The target was the UPF0250 protein A3729_05590 from Gammaproteobacteria. The site covered part of its beta sheet, one face of an adjacent helix and nearby loops, including a stretch toward the N terminus.

Target sequence: MSNSSAKGLSASSSEDEVKIEFPCDYPIKAIGSNNIDLKALVIETVKVHAPDLDENRVTLNESSKGTFVSVRFHIYATGEAQLKAIHEALMATGHIKMVI

The binder was a nanobody, starting from: QVQLQESGGGLVQPGGSLRLSCAASGFTIYDYNMSWVRQAPEKGLEWVSTIIPFVDTTYYKDSVKGRFTVSRDNAKNTLYLQMNSLKPEDAAQYYCARGLYYGDDGDGVTVDLRGQGTQVTVSS

Backbone model:
Amino acid sequence: MSNSSAKGLSASSSEDEVKIEFPCDYPIKAIGSNNIDLKALVIETVKVHAPDLDENRVTLNESSKGTFVSVRFHIYATGEAQLKAIHEALMATGHIKMVI
Amino acid sequence: QVQLQESGGGLVQPGGSLRLSCAASGFTIYDYNMSWVRQAPEKGLEWVSTIIPFVDTTYYKDSVKGRFTVSRDNAKNTLYLQMNSLKPEDAAQYYCARGLYYGDDGDGVTVDLRGQGTQVTVSS
Repeated sequence: MSNSSAKGLSASSSEDEVKIEFPCDYPIKAIGSNNIDLKALVIETVKVHAPDLDENRVTLNESSKGTFVSVRFHIYATGEAQLKAIHEALMATGHIKMVI
Repeated sequence: QVQLQESGGGLVQPGGSLRLSCAASGFTIYDYNMSWVRQAPEKGLEWVSTIIPFVDTTYYKDSVKGRFTVSRDNAKNTLYLQMNSLKPEDAAQYYCARGLYYGDDGDGVTVDLRGQGTQVTVSS
């Protein structure tokens, strides 16, 4: 269910000390304006840094007011440098409000 | 085992400042989206600020930008919210939170874990 809270870890493991170790399956959500094909933009941008992006796991959700779009995806994250590069590339598009 | 404990709330005049702290135990805050959320009486939970793991980018609700600063001290496993230029509309129970689900336009927030909260009261 809730996968934005525990990057690369199962939320059901509440008794264990929780730490992220790379490489791991890493869920990301990109939120931006509903005035372009944000899903396509996100896929194109992320694949530069994570060529193995599984496009079948990319999902899109529109806000109920239609103001913004949320694109959820997963990468096989190899480390902090890759995450920083993806974050910076998404923000540099000028169409992304948040990457969480 | 896994806990968040907020502190630093209190009574302040409009325009004043407070610094909230959130001590985390049982997990490493650097590895998670860590957020501040708040709840005024008879209202839903409202997102205030988030700091992102590894990349250290911070995000703020528009109404608090320039006034509030989220930060963390990874050595102390502690999250902070510096609140300046406080307004009556900022009065609420403030919660430190792990994991954040955004509703439409930042309302209807759901979190994975939160503490008991700390009360911020703003009055003349």

The structures and the direction of every change in binding came from computation, and none was checked by experiment. Residues are numbered sequentially along each chain, not by an antibody scheme.

In the starting model, the binder's CDR1 met target I20 and E80. In CDR2, F54 sat among target I20, F22, Y26, E80 and L83, V55 lay against the helix, and Y59 hydrogen-bonded to target H87 and the backbone of V99. CDR3 reached target S63, K65 and M98. Each candidate was made from the best design up to that point, called the template, and compared with it.

Y101->D + Y102->L, in CDR3, ranked higher than the start and became the template. Binder Y101 had no stable partner, whereas D101 formed salt bridges with target K29 and R72. L102 kept the tyrosine's contact with target M98 and added a backbone hydrogen bond to K29. The pose shifted, with binder D105 gaining a hydrogen bond to target S64. An acid facing a basic patch on the sheet was a plausible source of the gain, though the edits were not tested separately.

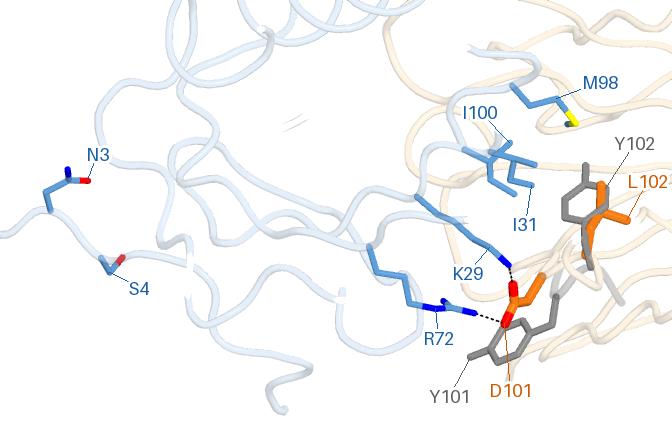
Y101->D + Y102->L, with old side chains in gray, new ones in orange and target residues, including K29, R72 and M98, in blue. Only one of the repeated predictions is pictured each time, with dashes for its possible hydrogen bonds; the text follows the consensus of the predictions, so the two can differ.

F27->M, in CDR1, gave a predicted loss. The phenylalanine had only grazed target D16 and V18, and the methionine made no lasting contact. As the binder repositioned, it gained contacts at target I31 and I100 but lost packing at E80 and H87, along with the bond from its L102 backbone to target K29. The ring may have mattered chiefly as a support for CDR1.

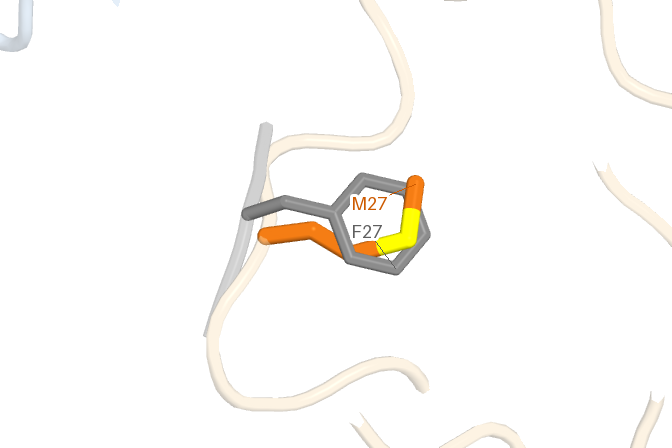
F27->M, with the old binder laid onto the new pose and no target residue near enough to draw.

F54->W + Y59->E ranked far lower. In the template, these CDR2 residues held separate patches: F54 the largely hydrophobic pocket around target F22 and L83, and Y59 the surface of target M91 and M98 and the V99 backbone. The candidate could not be placed reliably, so there were no new contacts to read. Extra bulk in the pocket and a charge beside the methionines could each have contributed.

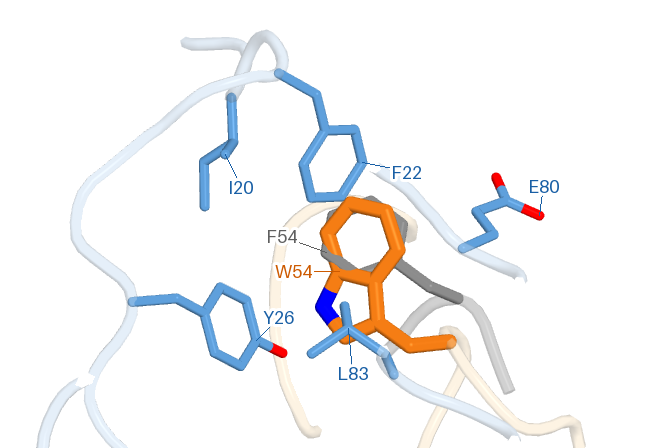
F54->W, with the variant laid onto the template's pose beside target I20, F22, Y26, E80 and L83.

With N33->F in CDR1, the candidate was predicted to bind worse. The ring turned a marginal contact with target I100 into real packing, but the pose moved, and the backbone hydrogen bond to target K29 passed from binder L102 to G103. The contacts alone did not explain the loss; accommodating the ring may have cost more than its packing returned.

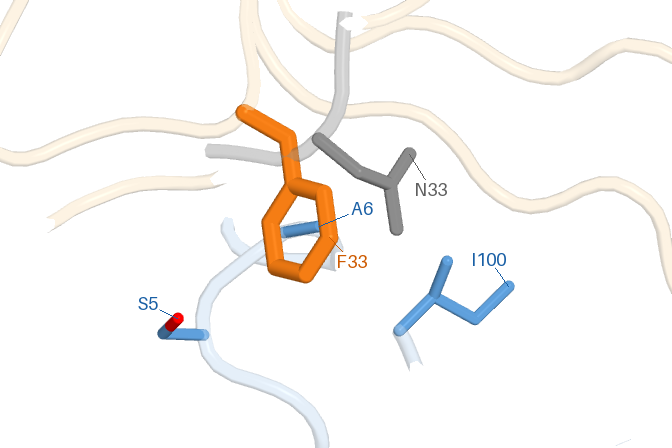
N33->F, shown with target S5, A6 and I100.

P53->M + V55->S, in CDR2, produced a large predicted loss. M53 rested against target Y26, which the proline had only brushed, but S55 gave up the valine's contacts with L83, K84 and H87 on the target helix. Binder Y30, D31 and I52 also lost packing. A small polar side chain seemed a poor replacement against that helix, although the methionine could have shared the blame.

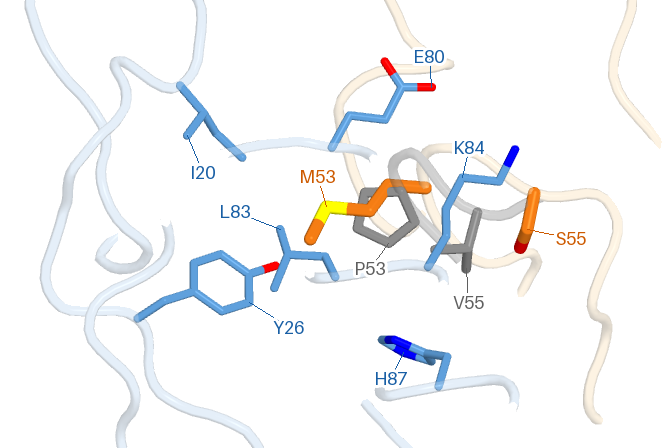
P53->M + V55->S near target Y26, L83, K84 and H87.

The candidate carrying F54->P + Y59->N ranked far below the template. It yielded no trustworthy model of the complex. The edits removed both the ring lodged among target I20, F22 and L83 and the ring lying on target M91 and M98, which presumably left CDR2 with too little nonpolar surface. Proline may also have distorted the loop.

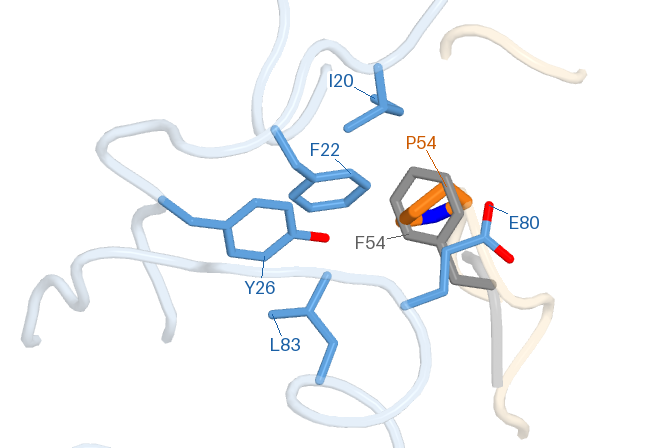
F54->P, shown with target I20, F22, Y26, E80 and L83.

D104->K, in CDR3, ranked lower. The aspartate had formed a salt bridge with target K29, hydrogen-bonded to S70 and lain against N61 and S63. The lysine held none of these, and in the altered pose binder L102 lost its backbone bond to target K29. A long, positive side chain was probably ill suited to a spot beside the target's own lysine.

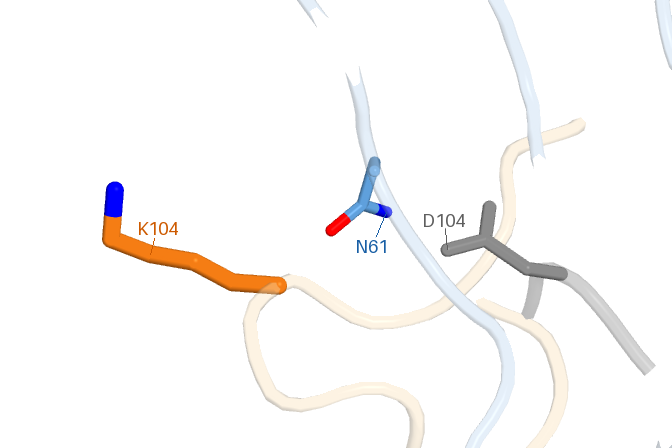
D104->K near target N61, with the old binder laid onto the new pose.

A predicted loss followed D31->I + Y32->E in CDR1. Binder I31 still touched target I20, but its hydrocarbon side chain could not reproduce the aspartate's hydrogen bond to that residue's backbone. E32 lost the tyrosine's contact with target V18. Either change could have mattered, and the glutamate may have been unwelcome near a target loop that already carried D16 and E17.

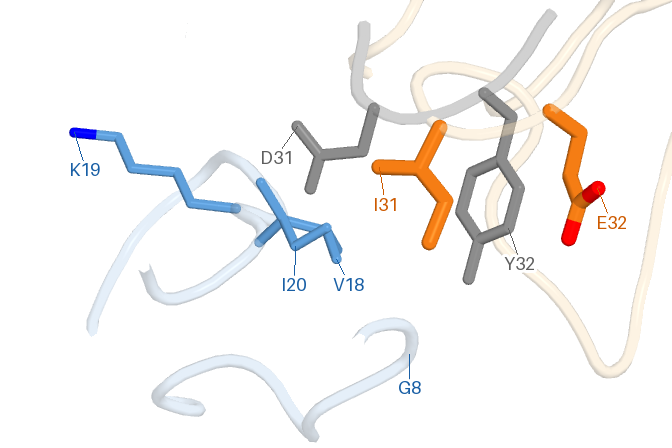
D31->I + Y32->E beside target V18, K19 and I20.

Y30->R + F54->L was predicted to bind worse. Binder Y30, in CDR1, had both leaned on target E80 and hydrogen-bonded to it, while the arginine found no stable partner despite its complementary charge. L54 stayed in the pocket but no longer reached target F22, and the pose shifted. Both aromatic rings seemed to offer a fit that their replacements lacked, but their shares could not be separated here.

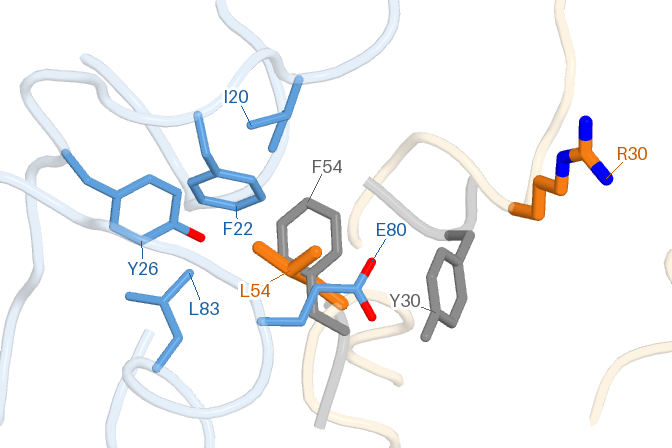
Y30->R + F54->L, shown with target I20, F22, Y26, E80 and L83.

F54->L on its own ranked lower too. This time the leucine contacted target I20, F22, Y26 and L83 but missed E80. The binder moved, and its Y30 left target E80 for E17. Hydrophobicity alone was apparently not enough at position 54: the flat phenyl ring may have seated CDR2 in a way that also kept CDR1 in place.

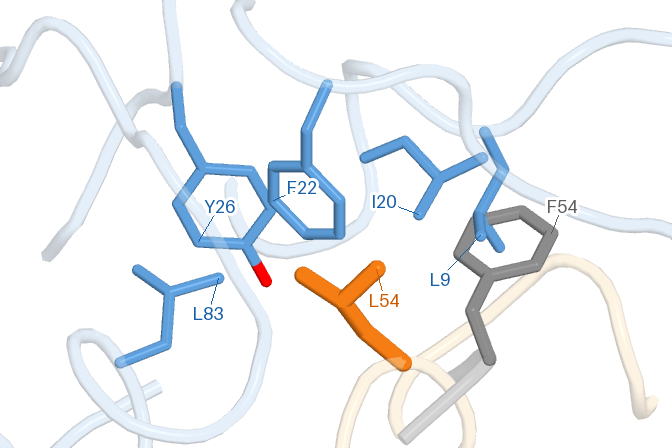
F54->L among target I20, F22, Y26 and L83, with the old binder laid onto the new pose.

For G26->Y + D101->T, the result was a predicted loss. G26, in CDR1, had made a main-chain hydrogen bond with the backbone of target V18, whereas the new tyrosine merely skimmed target D16 and E17. In CDR3, the neutral T101 gave up the salt bridges to target K29 and R72 and had only a faint contact with S2. Each edit removed a polar anchor, so neither could be singled out.

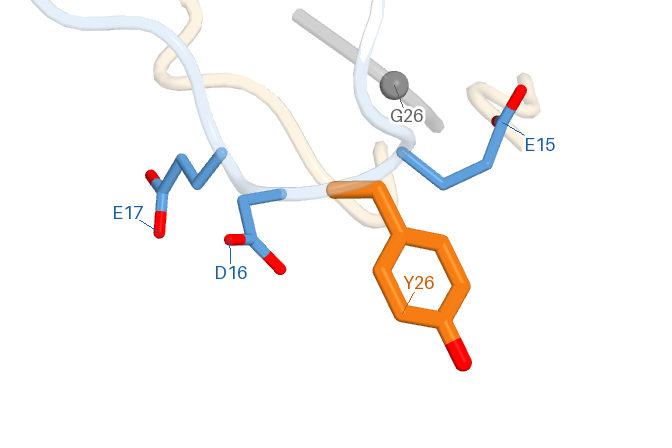
G26->Y beside target E15, D16 and E17.

D107->L, in CDR3, left the ranking about the same, and the template was kept. Neither side chain engaged the target consistently. Nearby, binder D104 gained packing against target S70 while binder D105 lost its hydrogen bond to target S64. Tolerance of so different a side chain suggested that position 107 lay outside the working interface.

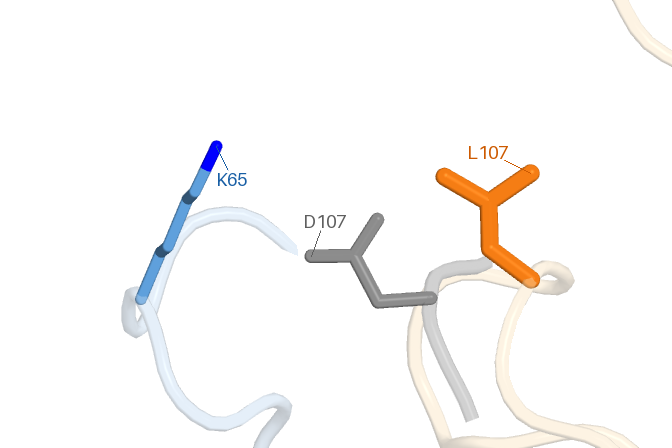
D107->L, shown with target K65.

D31->G + D107->E made no appreciable difference to predicted binding and was not carried forward. E107 remained unengaged, while G31 lost the hydrogen bond to the target I20 backbone and nearly all contact with that residue. In the shifted pose, binder D105 traded its bond to target S64 for a backbone bond to K97. D31 therefore looked dispensable, which cast some suspicion on Y32->E in the earlier pair without proving it responsible.

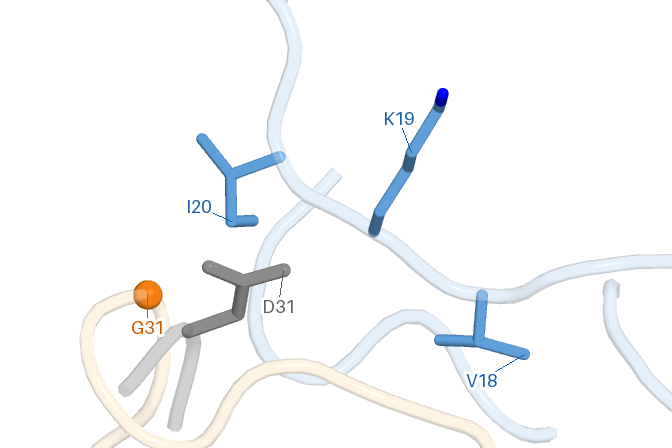
D31->G beside target V18, K19 and I20.

D104->P brought a predicted gain and joined D101 and L102 in the template. The proline gave up the aspartate's salt bridge to target K29 and hydrogen bond to S70. In exchange it nestled against target N61, E62, S63, F68 and V69, and its backbone hydrogen-bonded to target K97. Binder T57 and Y59 also regained contact with target H87. Taken with the lysine result, this suggested that the position did not need an acid, provided the replacement fitted closely. The ring may also have stiffened CDR3 in a useful shape.

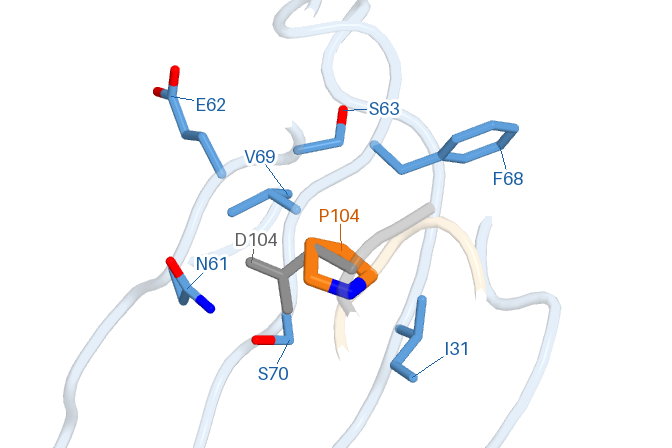
D104->P among target N61, E62, S63, F68, V69 and S70.

L100->Y, in CDR3, ranked far lower than this new template. The leucine had made only glancing contact with target I100, and the tyrosine made none that persisted. The visible damage lay in CDR2, where I52, T57 and Y59 each lost an interaction with target H87. Perhaps the larger ring disturbed the packing between the binder's loops, but its own contacts did not account for a drop of that size.

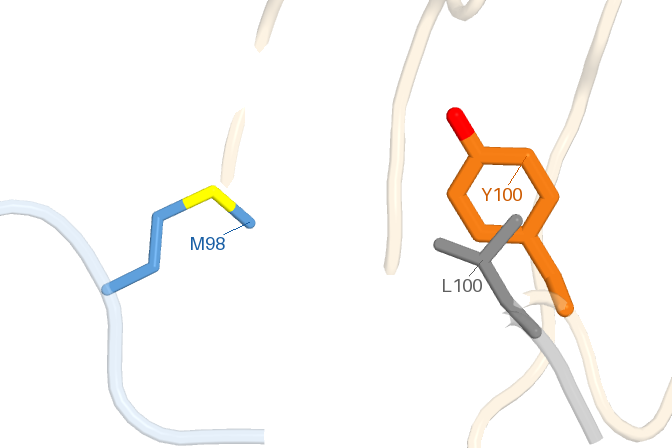
Binder L100->Y, shown with target M98.

With R98->G, at the base of CDR3, the design was predicted to bind far worse. Neither residue had a lasting contact with the target, yet the pose changed. Binder Y30 and D31 lost their hydrogen bonds to target E80 and I20, and binder I52 left target H87. New contacts at target K29 and I100 evidently did not compensate. The arginine probably braced the loops from within, a job that a flexible glycine could not do.

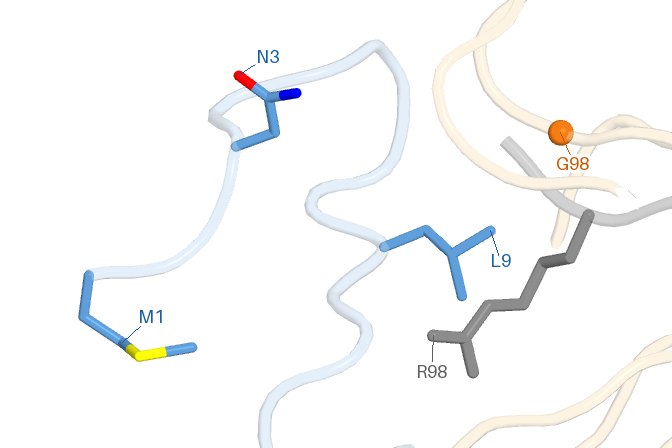
Binder R98->G, shown with target M1, N3 and L9.

Y59->Q + D112->H led to a large predicted loss. In CDR2, the glutamine preserved the contact with target M98 and the hydrogen bond to the V99 backbone, but lost the tyrosine's hold on H87 and M91. Binder V55 and T57 also lost interactions with target H87 as the pose moved. That would fit a need for the broad aromatic ring between strand and helix. However, D112 in CDR3, which had only brushed target S4, might have had a structural role that the unengaged histidine could not fill.

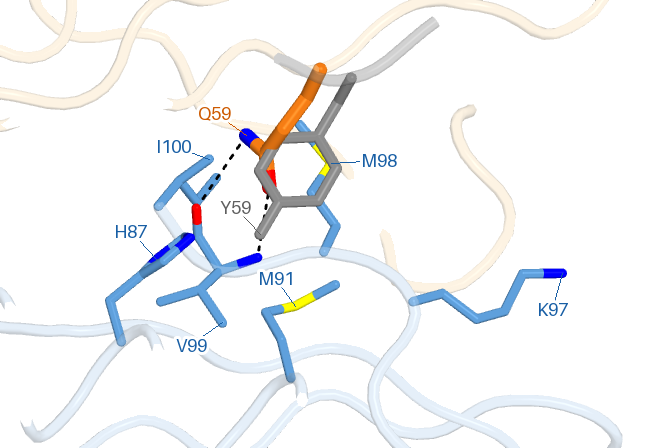
Y59->Q near target H87, M91, M98 and V99.

P53->G, in CDR2, ranked higher and was taken into the template. Like the proline, the glycine scarcely reached target Y26, so the differences lay elsewhere. Binder F27, Y32 and V55 gained packing against target V18, I20 and L83, respectively, while binder F54 lost target Y26 and binder T57 lost target H87. A freer backbone may have let CDR1 and CDR2 settle more comfortably, though this mixed exchange gave no clear explanation.

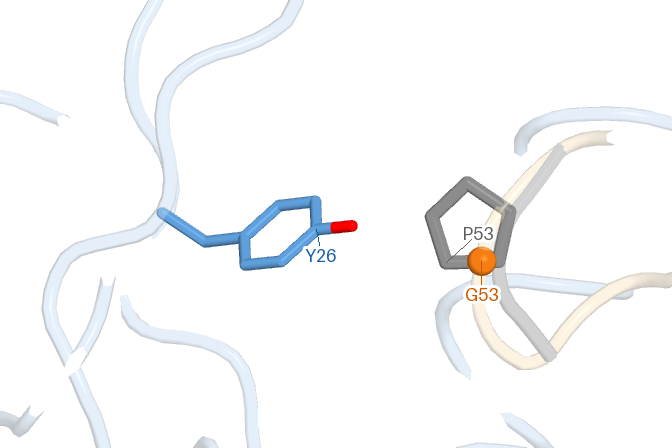
P53->G beside target Y26.

F54->W was predicted to bind worse, and the phenylalanine stayed. The tryptophan kept the contacts with target I20, F22, E80 and L83, reached Y26 as well and hydrogen-bonded to E80. Meanwhile, binder F27 and D31 lost their packing against target V18 and K19. The larger ring may have gained its local contacts at the expense of CDR1's fit along the target loop.

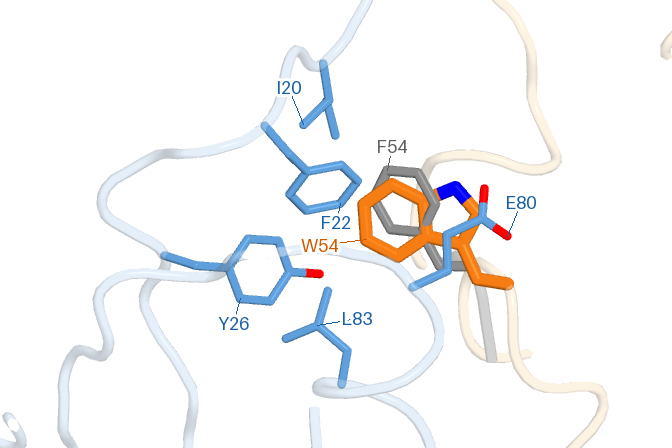
F54->W among target I20, F22, Y26, E80 and L83.

The best design overall carried P53->G + Y101->D + Y102->L + D104->P. It ranked far higher than the start, and its interface was predicted with confidence.

Final sequence: QVQLQESGGGLVQPGGSLRLSCAASGFTIYDYNMSWVRQAPEKGLEWVSTIIGFVDTTYYKDSVKGRFTVSRDNAKNTLYLQMNSLKPEDAAQYYCARGLDLGPDGDGVTVDLRGQGTQVTVSS

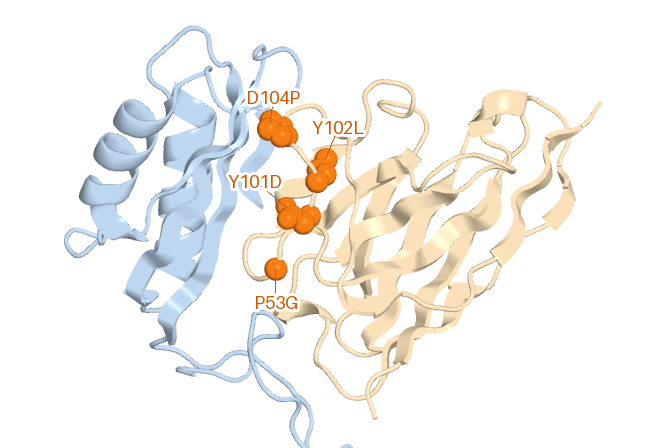
The whole final complex, with the target in pale blue, the binder in pale orange and side chains that differ from the start as orange spheres.

The predictions favored a binder that met the target's helix and the pocket beside it with a hydrophobic CDR2. Phenylalanine suited position 54 better than either leucine or tryptophan. The best design also kept valine at 55 against target L83, K84 and H87, and tyrosine at 59 over target M98 and the V99 backbone, although those positions were only tested in paired edits. Glycine was preferred to proline at 53. In CDR1, the favored arrangement had the backbones of G26 and T28 bonded to target V18, with aromatic rings at 27, 30 and 32 against target V18, E80 and I20.

On the sheet, the predictions favored an acid at binder position 101 facing target K29 and R72, together with leucine at 102, and a compact proline at 104 against target E62, S63, F68 and V69. Binder position 107 appeared tolerant, and 31 accepted glycine. The changes to avoid in the binder were lysine at 104, aromatic bulk at 33 or 100, polar replacements for the hydrophobic CDR2 residues, and removal of R98, which mattered greatly to predicted binding without itself holding the target.